Side-chain chemistry of a nanobody against the KinB signaling pathway activation protein

This site on the KinB signaling pathway activation protein from Bacillales poses a problem of mixed chemistry. Its helices display aromatic and aliphatic side chains right beside acidic and neutral polar ones, so a binder has to cover greasy surface without leaving polar groups buried and unpaired.

Target sequence: MAVILGLQELQKEKQLKFERRLLRELSIDDMKGRIQRYFGQDFMEVLVEGYFDVAIEAFLLGANYSKFGYYGESVDDVRARCFKEEKFLIDTLFNFILYWREVTANNAFDEGLFYCCEGFVGEWWQDGFKTGEKRYKMKLH

The binder is a 115-residue nanobody (VHH), which starts as: QLQLVESGGGLVQAGGSMRLSCAASRNIGRMIVGWHRQAPGKQRELVAKIYDEYTLPADSVKGRFTISRDNTKNTVYLQMNSLKVEDTAVYYCAAFEFRGNRLYWGQGTQVTVSS

Predicted complex (target, then binder):
């Protein structure tokens, strides 16, 4: 019992240490700057923690899938592997912004906002992928 | 899964006050929570919403209704003052969970304002 739980906790601890090392390269100022670039005056400052959460999740998604790039797959092929996960993050941020912004019963699709969310998530994914791939090369795993 | 249970509704005289509660089955601190209402024969409409410390009341209730939350009790409140007969409706609590991209609804509580 305790030995089995100890091994599971060590595996979880190793994954958490990996993620913490990756996240040390992210700064609040960098995330705010990228939010400003993609959203500009459409930025919902009250929701900033949601933008941060999505940025962090997208970065980690790219980093966690970067092993396939290290083993020879193109970045486009690796991105296709996690299409559903990436789309979920895009949709999550998009719906979060729309739900807060909606004061009237207007449910019209905002194509411009969707493209901002798509670009924002995608760029964080690519940064995570590059960072994770670099780490795999250095660790010889 | 999130369960939302509304309470505090009932009969009240015009000009009176009432406070509704929406109790959540788990932490709602990172959710957008709102009150909606539906009068007989009408479409459901937003009353007020809250995220973190920010609130957005609908124009029809601005200055009369106040939404608030107590995250230690996983509860959102709607304080309704200066009630009017046209405020008569079933009031629903809704919560949008960012993580999971889900919108949850309560079962509703009846508010009846008599002249």
């Amino acid at each position: 019992m305790a030995v089995i739980l100890g091994l599971q906790e060590l595996q979880k601890e190793k994954q958490l240490k990996f993620e913490r090392r990756l996240l040390r390269e992210l700064s609040i100022d960098d995330m705010k700057g990228r939010i400003q670039r993609y959203f500009g005056q459409d930025f919902m400052e009250v929701l900033v923690e949601g933008y941060f959460d999505v940025a962090i999740e997208a970065f980690l998604l790219g980093a966690n899938y970067s092993k396939f790039g290290y083993y020879g797959e193109s970045v486009d092929d690796v991105r296709a592997r996690c299409f559903k996960e990436e789309k979920f993050l895009i949709d999550t941020l998009f719906n979060f912004i729309l739900y807060w912004r909606e004061v009237t019963a207007n449910n019209a699709f905002d194509e411009g906002l969707f493209y901002c969310c798509e670009g924002f998530v995608g760029e964080w994914w690519q940064d995570g992928f590059k960072t994770g791939e670099k780490r795999y090369k250095m660790k010889l795993h | 899964q999130l369960q939302l249970v509304e309470s505090g509704g009932g009969l009240v005289q015009a000009g009176g006050s009432m406070r509704l509660s929406c109790a959540a089955s788990r932490n709602i601190g990172r959710m957008i929570v709102g009150w909606h209402r539906q009068a007989p024969g009408k479409q459901r409409e937003l009353v007020a919403k809250i995220y973190d410390e920010y609130t957005l009341p609908a124009d029809s209730v601005k200055g009369r209704f106040t939404i608030s939350r107590d995250n230690t009790k996983n509860t959102v409140y709607l304080q309704m003052n200066s009630l009017k007969v046209e405020d008569t409706a079933v009031y629903y609590c809704a919560a949008f969970e960012f993580r999971g991209n889900r919108l949850y609804w309560g079962q509703g509580t009846q508010v009846t304002v008599s002249s």

All structures here are predicted, and every effect on binding is a computational judgment of the modelled interface, with nothing measured. Numbering is sequential along each chain and follows no antibody scheme. Each variant is built on and compared with the best design so far, which I call the parent sequence.

1. If the binder takes on F98→L, its engagement with the target is predicted to be enhanced. In this CDR3 position, leucine touches the same target residues as phenylalanine: G50, D53, V54, T92 and F96. The smaller, more flexible hydrocarbon may simply settle more comfortably among them. The gain comes despite the loss of a salt bridge from binder R99 to target E57, and L98 is carried forward.

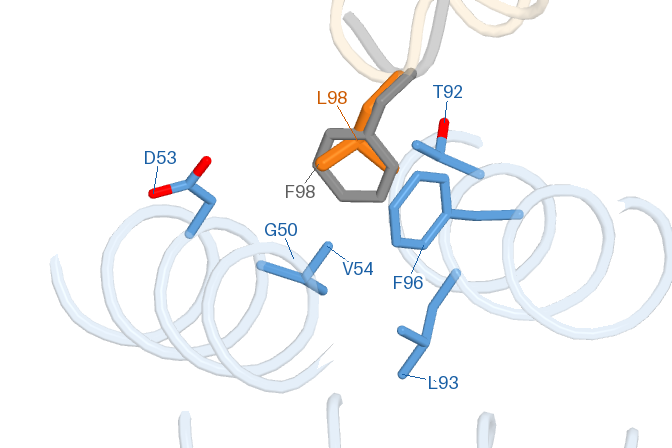
F98→L among target G50, D53, V54, T92, L93 and F96, with the old side chain gray, the new one orange and target residues blue. Each close-up shows one of several predicted models, with close polar atoms joined by dashes; a bond that most other predictions lack is treated as absent in the text.

2. The I32→R variant looks, by prediction, like a far worse binder than the parent sequence. I32 in CDR1 rests against the target's aromatic cluster of F96, Y99 and W100, and with arginine there the binder has no reliable placement. A long, charged side chain is probably too costly to bury where a compact hydrocarbon sits. I32 stays.

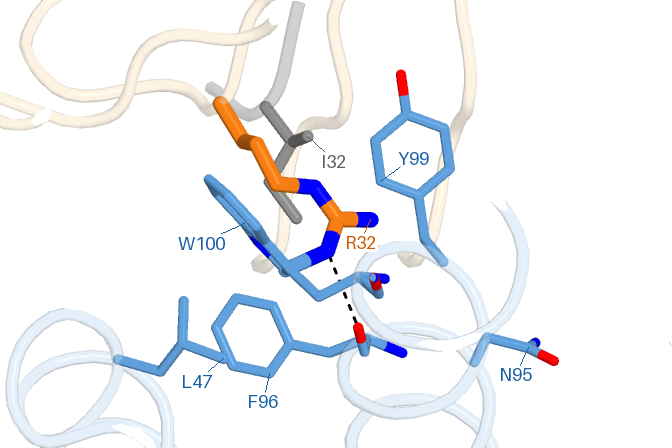
I32→R beside target L47, N95, F96, Y99 and W100.

3. If L98→N were made, binding would be expected to be severely compromised. Leucine's packing from target G50 across to F96 gives way to a complex that cannot be modelled with confidence. Asparagine is close to leucine in shape, which points to polarity as the problem: its amide would shed water, probably without finding replacement partners. L98 stays.

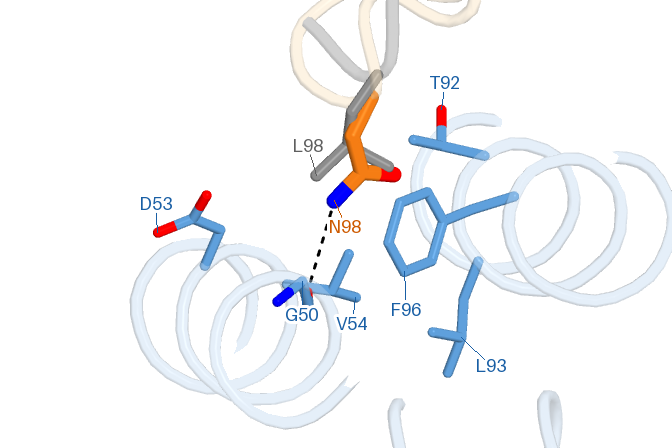
L98→N with target G50, D53, V54, T92, L93 and F96.

4. Judged against the parent sequence, the L56→I variant's computed hold on the target is firmer. This CDR2 residue leans on target W100 both before and after, so the contacts alone do not explain the gain. Moving the branch nearer the backbone may present a better-fitting surface to the indole ring. I56 joins the parent sequence.

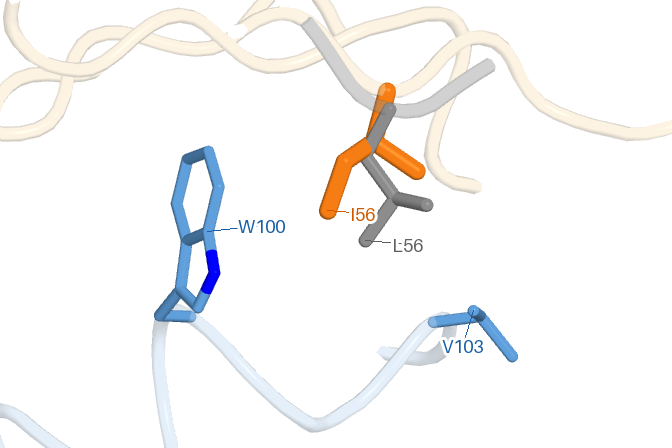
L56→I next to target W100 and V103.

5. For predicted binding, Y51→E/Y54→A is strongly detrimental. Both CDR2 tyrosines cover target V46 and W100, and Y51 also reaches target L47 and F96. The variant has no dependable binding pose. It removes both rings and brings a carboxylate near target E49, and either could hurt, but the pair does not separate their effects. Both tyrosines are retained.

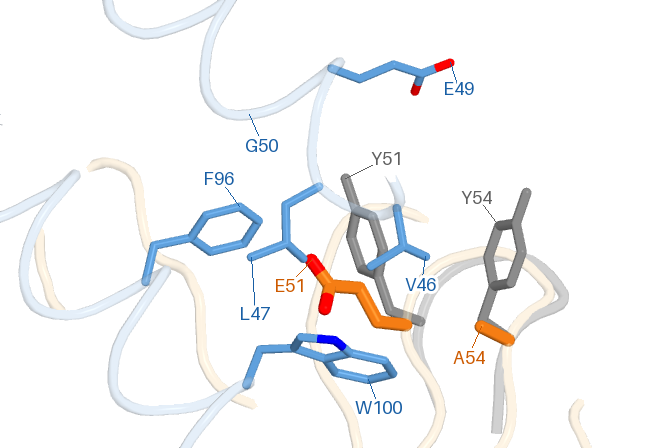
Y51→E/Y54→A laid onto the earlier design's pose, with target V46, L47, E49, G50, F96 and W100.

6. If the binder takes on Y51→S, its modelled engagement is greatly impaired. Its position on the target again becomes uncertain, this time with binder Y54 intact, so a change at position 51 is enough to do the damage. Serine is presumably too short and polar to cover target V46 and W100 as tyrosine does. The substitution is dropped.

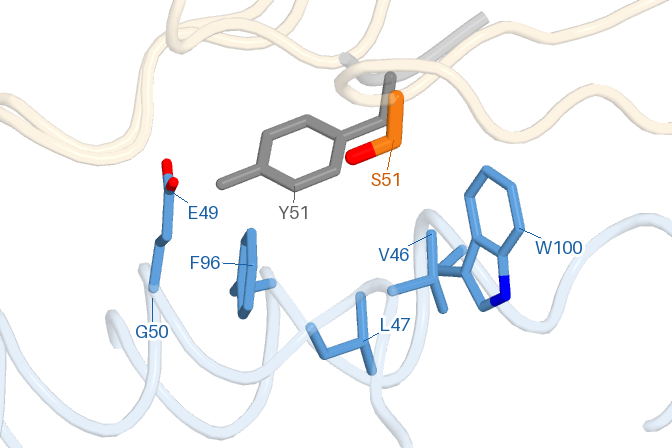
Y51→S near target V46, L47, E49, G50, F96 and W100.

7. The L98→T variant is predicted to be a much worse binder than the parent sequence. No trustworthy arrangement replaces leucine's contacts with target G50, D53, V54, T92 and F96. Threonine is shorter, branches at the beta carbon and carries a hydroxyl, so it likely lacks both the reach and the nonpolar surface for this patch. Leucine remains.

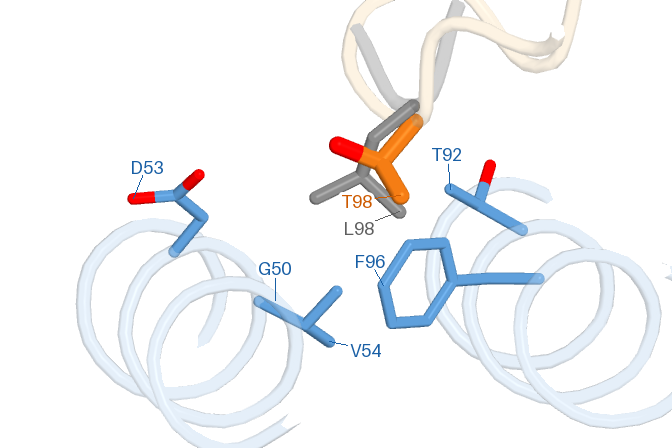
L98→T among target G50, D53, V54, T92 and F96.

8. If G100→R were made, computed binding would be essentially untouched. Glycine at this CDR3 position only grazes target F88, and arginine does the same. The added bulk and charge probably point into solvent, where they neither cost nor earn much. The parent sequence keeps G100.

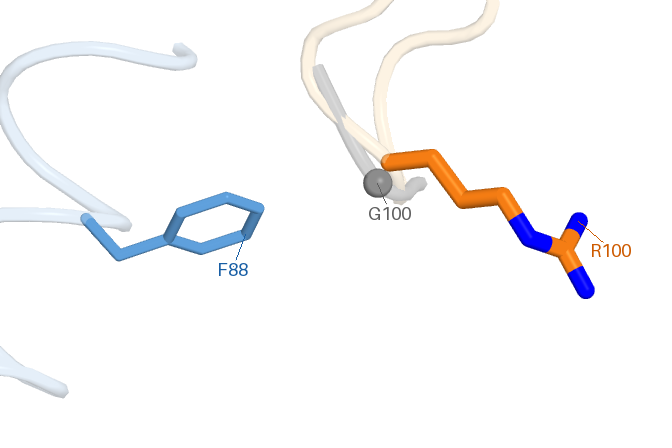
G100→R beside target F88.

9. Judged against the parent sequence, the L103→Y variant's predicted hold is looser. Either side chain at this CDR3 position lies against target Y99, but the variant loses a hydrogen bond from binder framework residue H36 to that same tyrosine. The larger ring may nudge target Y99 out of hydrogen-bonding alignment. L103 is kept.

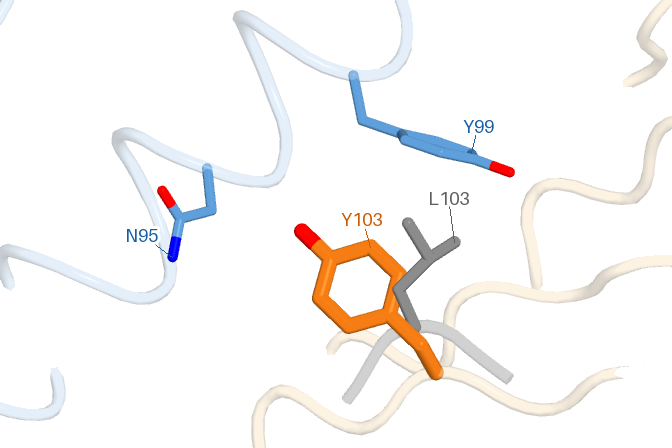
L103→Y with target N95 and Y99.

10. For binding to the target, Y51→F/G100→K is computed to be detrimental. F51 still meets target L47, F96 and W100, but trades V46 for the acidic E49, while K100 only brushes target F88, as glycine does. Since arginine is tolerated at binder position 100, the missing hydroxyl and shifted ring at 51 are the likelier cause, though neither substitution is tested alone. Neither is kept.

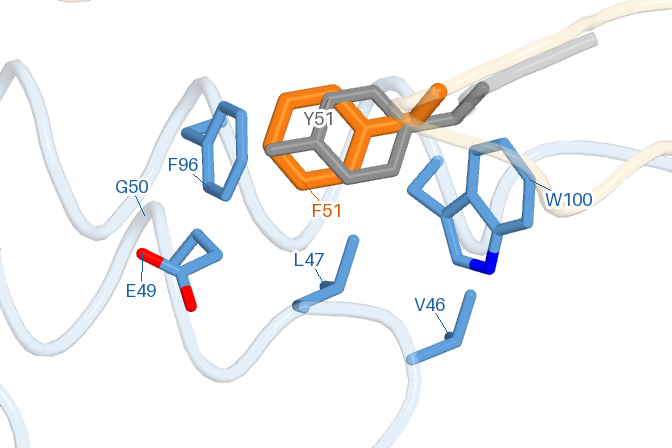
Y51→F among target V46, L47, E49, G50, F96 and W100.

11. If the binder takes on L98→W, its engagement is expected to be impaired. Tryptophan keeps target G50, D53, T92 and F96 but loses V54, suggesting that the broad indole cannot seat itself as leucine does. The penalty is milder than for asparagine or threonine, so excess nonpolar bulk seems easier to bear here than a small polar group. L98 stays.

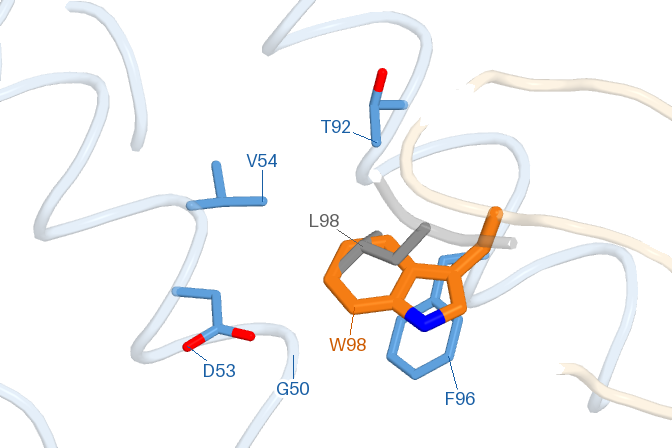
L98→W against target G50, D53, V54, T92 and F96.

12. The G34→T variant looks like a better binder than the parent sequence in the prediction. Glycine at this CDR1 position hardly reaches target Y99, whereas threonine both presses against it and hydrogen bonds to it. A small side chain with a methyl and a hydroxyl plausibly fills a gap while matching tyrosine's part greasy, part polar character. T34 is carried forward.

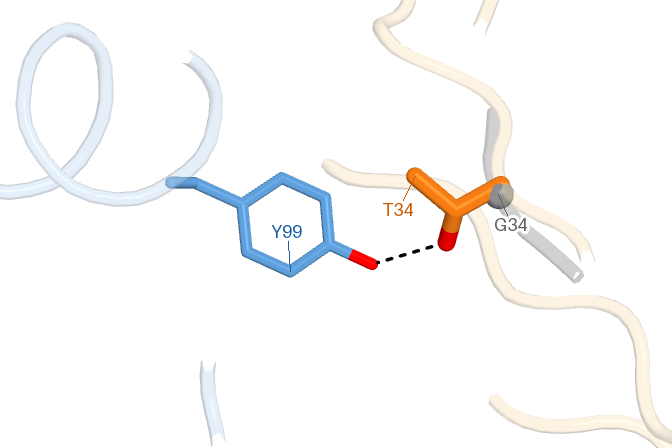
G34→T next to target Y99.

13. If G100→L were made, predicted binding would be about the same. Leucine, like glycine, makes only glancing contact with target F88. Elsewhere, binder Y51 gains a hydrogen bond to the backbone of target G50, while the salt bridge from binder R99 to target E57, present again in the parent sequence, disappears. These shifts bring no net advantage, and G100 remains.

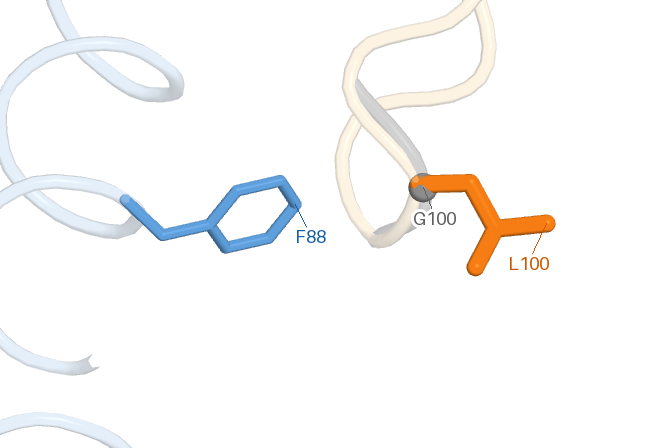
G100→L near target F88.

14. Judged against the parent sequence, the F96→Y variant's modelled hold is looser. The binder's F96, in CDR3, nestles against target N95, F96 and Y99, and tyrosine keeps those neighbors, so the contacts offer no clear explanation. One possibility is that the extra hydroxyl ends up in a snug space with no partner. Phenylalanine is retained.

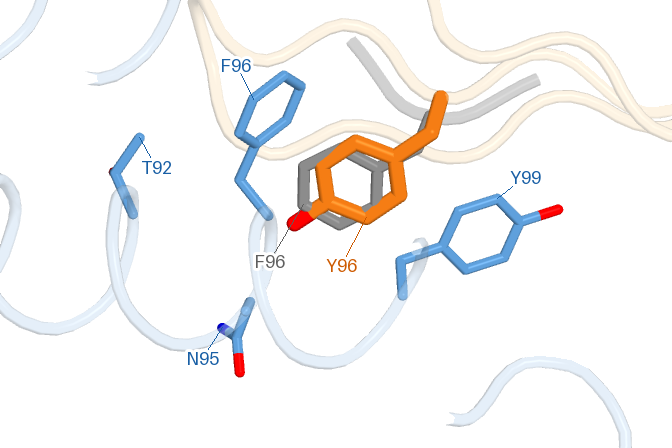
Binder F96→Y with target T92, N95, F96 and Y99.

15. For predicted binding, T34→Y is highly detrimental. Threonine's hydrogen bond and close packing with target Y99 are reduced to a marginal touch, and binder L98 loses contact with target D53. When a larger residue makes less contact, a reasonable inference is that it does not fit and has to swing away or displace its neighbors. T34 stays.

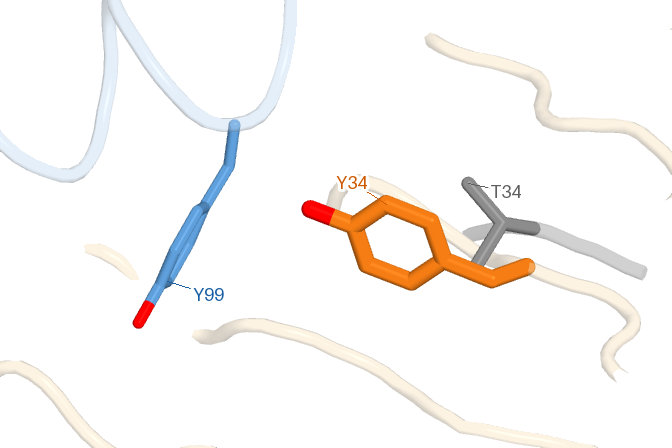
T34→Y beside target Y99.

16. If the binder takes on I32→V/L98→I, its engagement is predicted to be badly impaired. V32 still meets target Y99 and W100 but no longer reaches target F96. I98 holds on to target G50, V54 and F96 but gives up D53 and T92. Both substitutions preserve hydrophobic character, so length and branching appear to matter, although the loss cannot be assigned to either alone. Both are dropped.

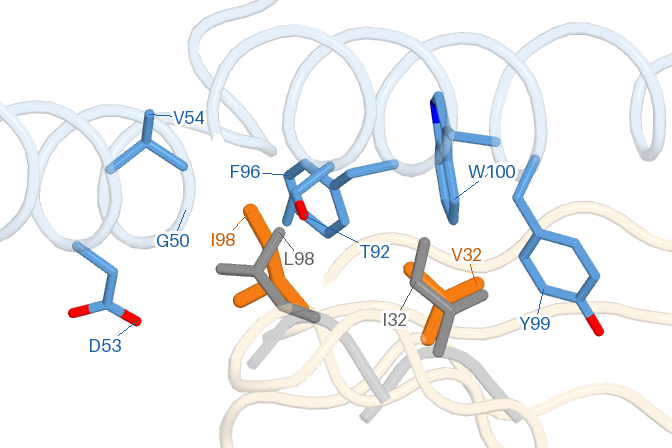
I32→V/L98→I with target G50, D53, V54, T92, F96, Y99 and W100.

17. The Y51→L/P57→Y variant looks, as computed, like a better binder than the parent sequence. L51 keeps target V46 and W100 while letting go of L47 and F96. Also in CDR2, Y57 skims target V103, where proline has no consistent contact. Binder K49 regains hydrogen bonds, seen in the starting design, to the backbone of target Y99 and E102. Against that, binder D52 comes close to the like-charged target E49, and binder R99 loses its salt bridge to target E57. CDR2 may be settling more favorably as a whole, but the credit belongs to the pair, and both substitutions are carried forward.

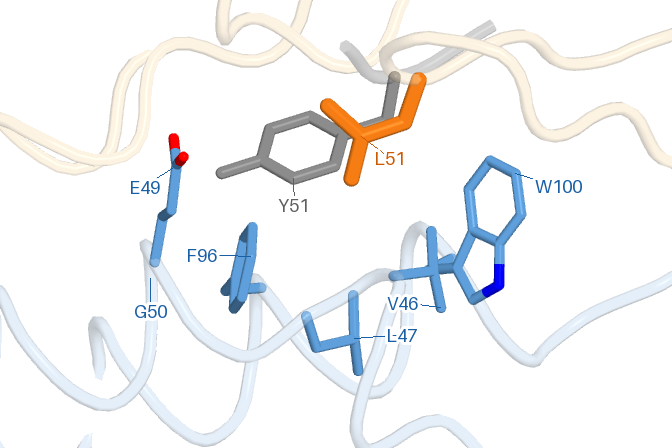
Y51→L among target V46, L47, E49, G50, F96 and W100.

18. If Y54→F were made, binding would be expected to stay much as it is. Phenylalanine preserves the contacts with target V46 and W100 and adds E45, so the hydroxyl seems dispensable. The salt bridge from binder R99 to target E57 returns, and binder D52 no longer crowds target E49, yet these attractive-looking changes yield no overall gain. The parent sequence keeps Y54.

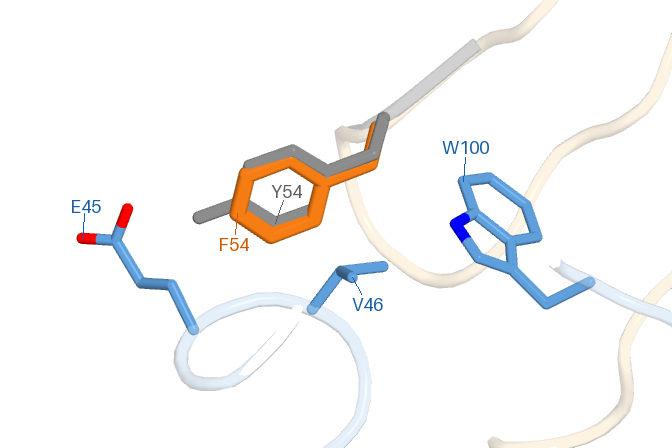
Y54→F with target E45, V46 and W100.

The best design overall is variant 17, which carries G34→T/Y51→L/L56→I/P57→Y/F98→L relative to the start. It is predicted to bind far better than the starting design, and its interface is modelled with confidence.

Final sequence: QLQLVESGGGLVQAGGSMRLSCAASRNIGRMIVTWHRQAPGKQRELVAKILDEYTIYADSVKGRFTISRDNTKNTVYLQMNSLKVEDTAVYYCAAFELRGNRLYWGQGTQVTVSS

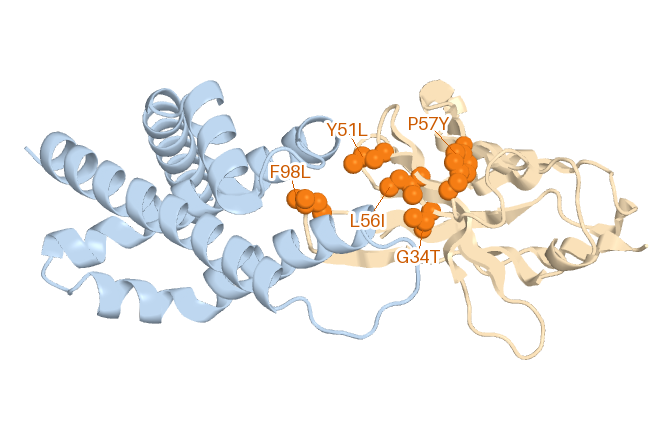
The whole final complex, with the target pale blue, the binder pale orange and the side chains that differ from the start as orange spheres.

What the predictions favor against this target is closely fitted nonpolar packing on its F96, Y99 and W100 and the helical surface beside them. In the binder, that means isoleucine at 32, phenylalanine at 96, and leucine at 98 and 103. Position 98 is particular: aromatic residues do less well than leucine, and small polar ones do far worse. CDR2 covers target V46 and W100 best with a sizeable, largely nonpolar residue at 51 (leucine, in combination with Y57), tyrosine or phenylalanine at 54, and isoleucine at 56.

Polar contacts surround that packing. A small hydrogen-bonding side chain, threonine, is favored at binder position 34, where it joins H36 in engaging target Y99. In the final model, binder K49 bonds to the target backbone, binder N101 to target N95, and binder R30 pairs with target E49 and D53, though none of these three is tested by substitution. The salt bridge to target E57 comes and goes without tracking the outcome, and binder position 100 accepts arginine or leucine without benefit.

The predictions argue against arginine at binder position 32, small polar residues at 51 or 98, and tyrosine at 34, 96 or 103. Even conservative swaps among hydrocarbons, such as valine at 32 together with isoleucine at 98, can cost a great deal of predicted binding, so match the shape of each side chain as carefully as its polarity.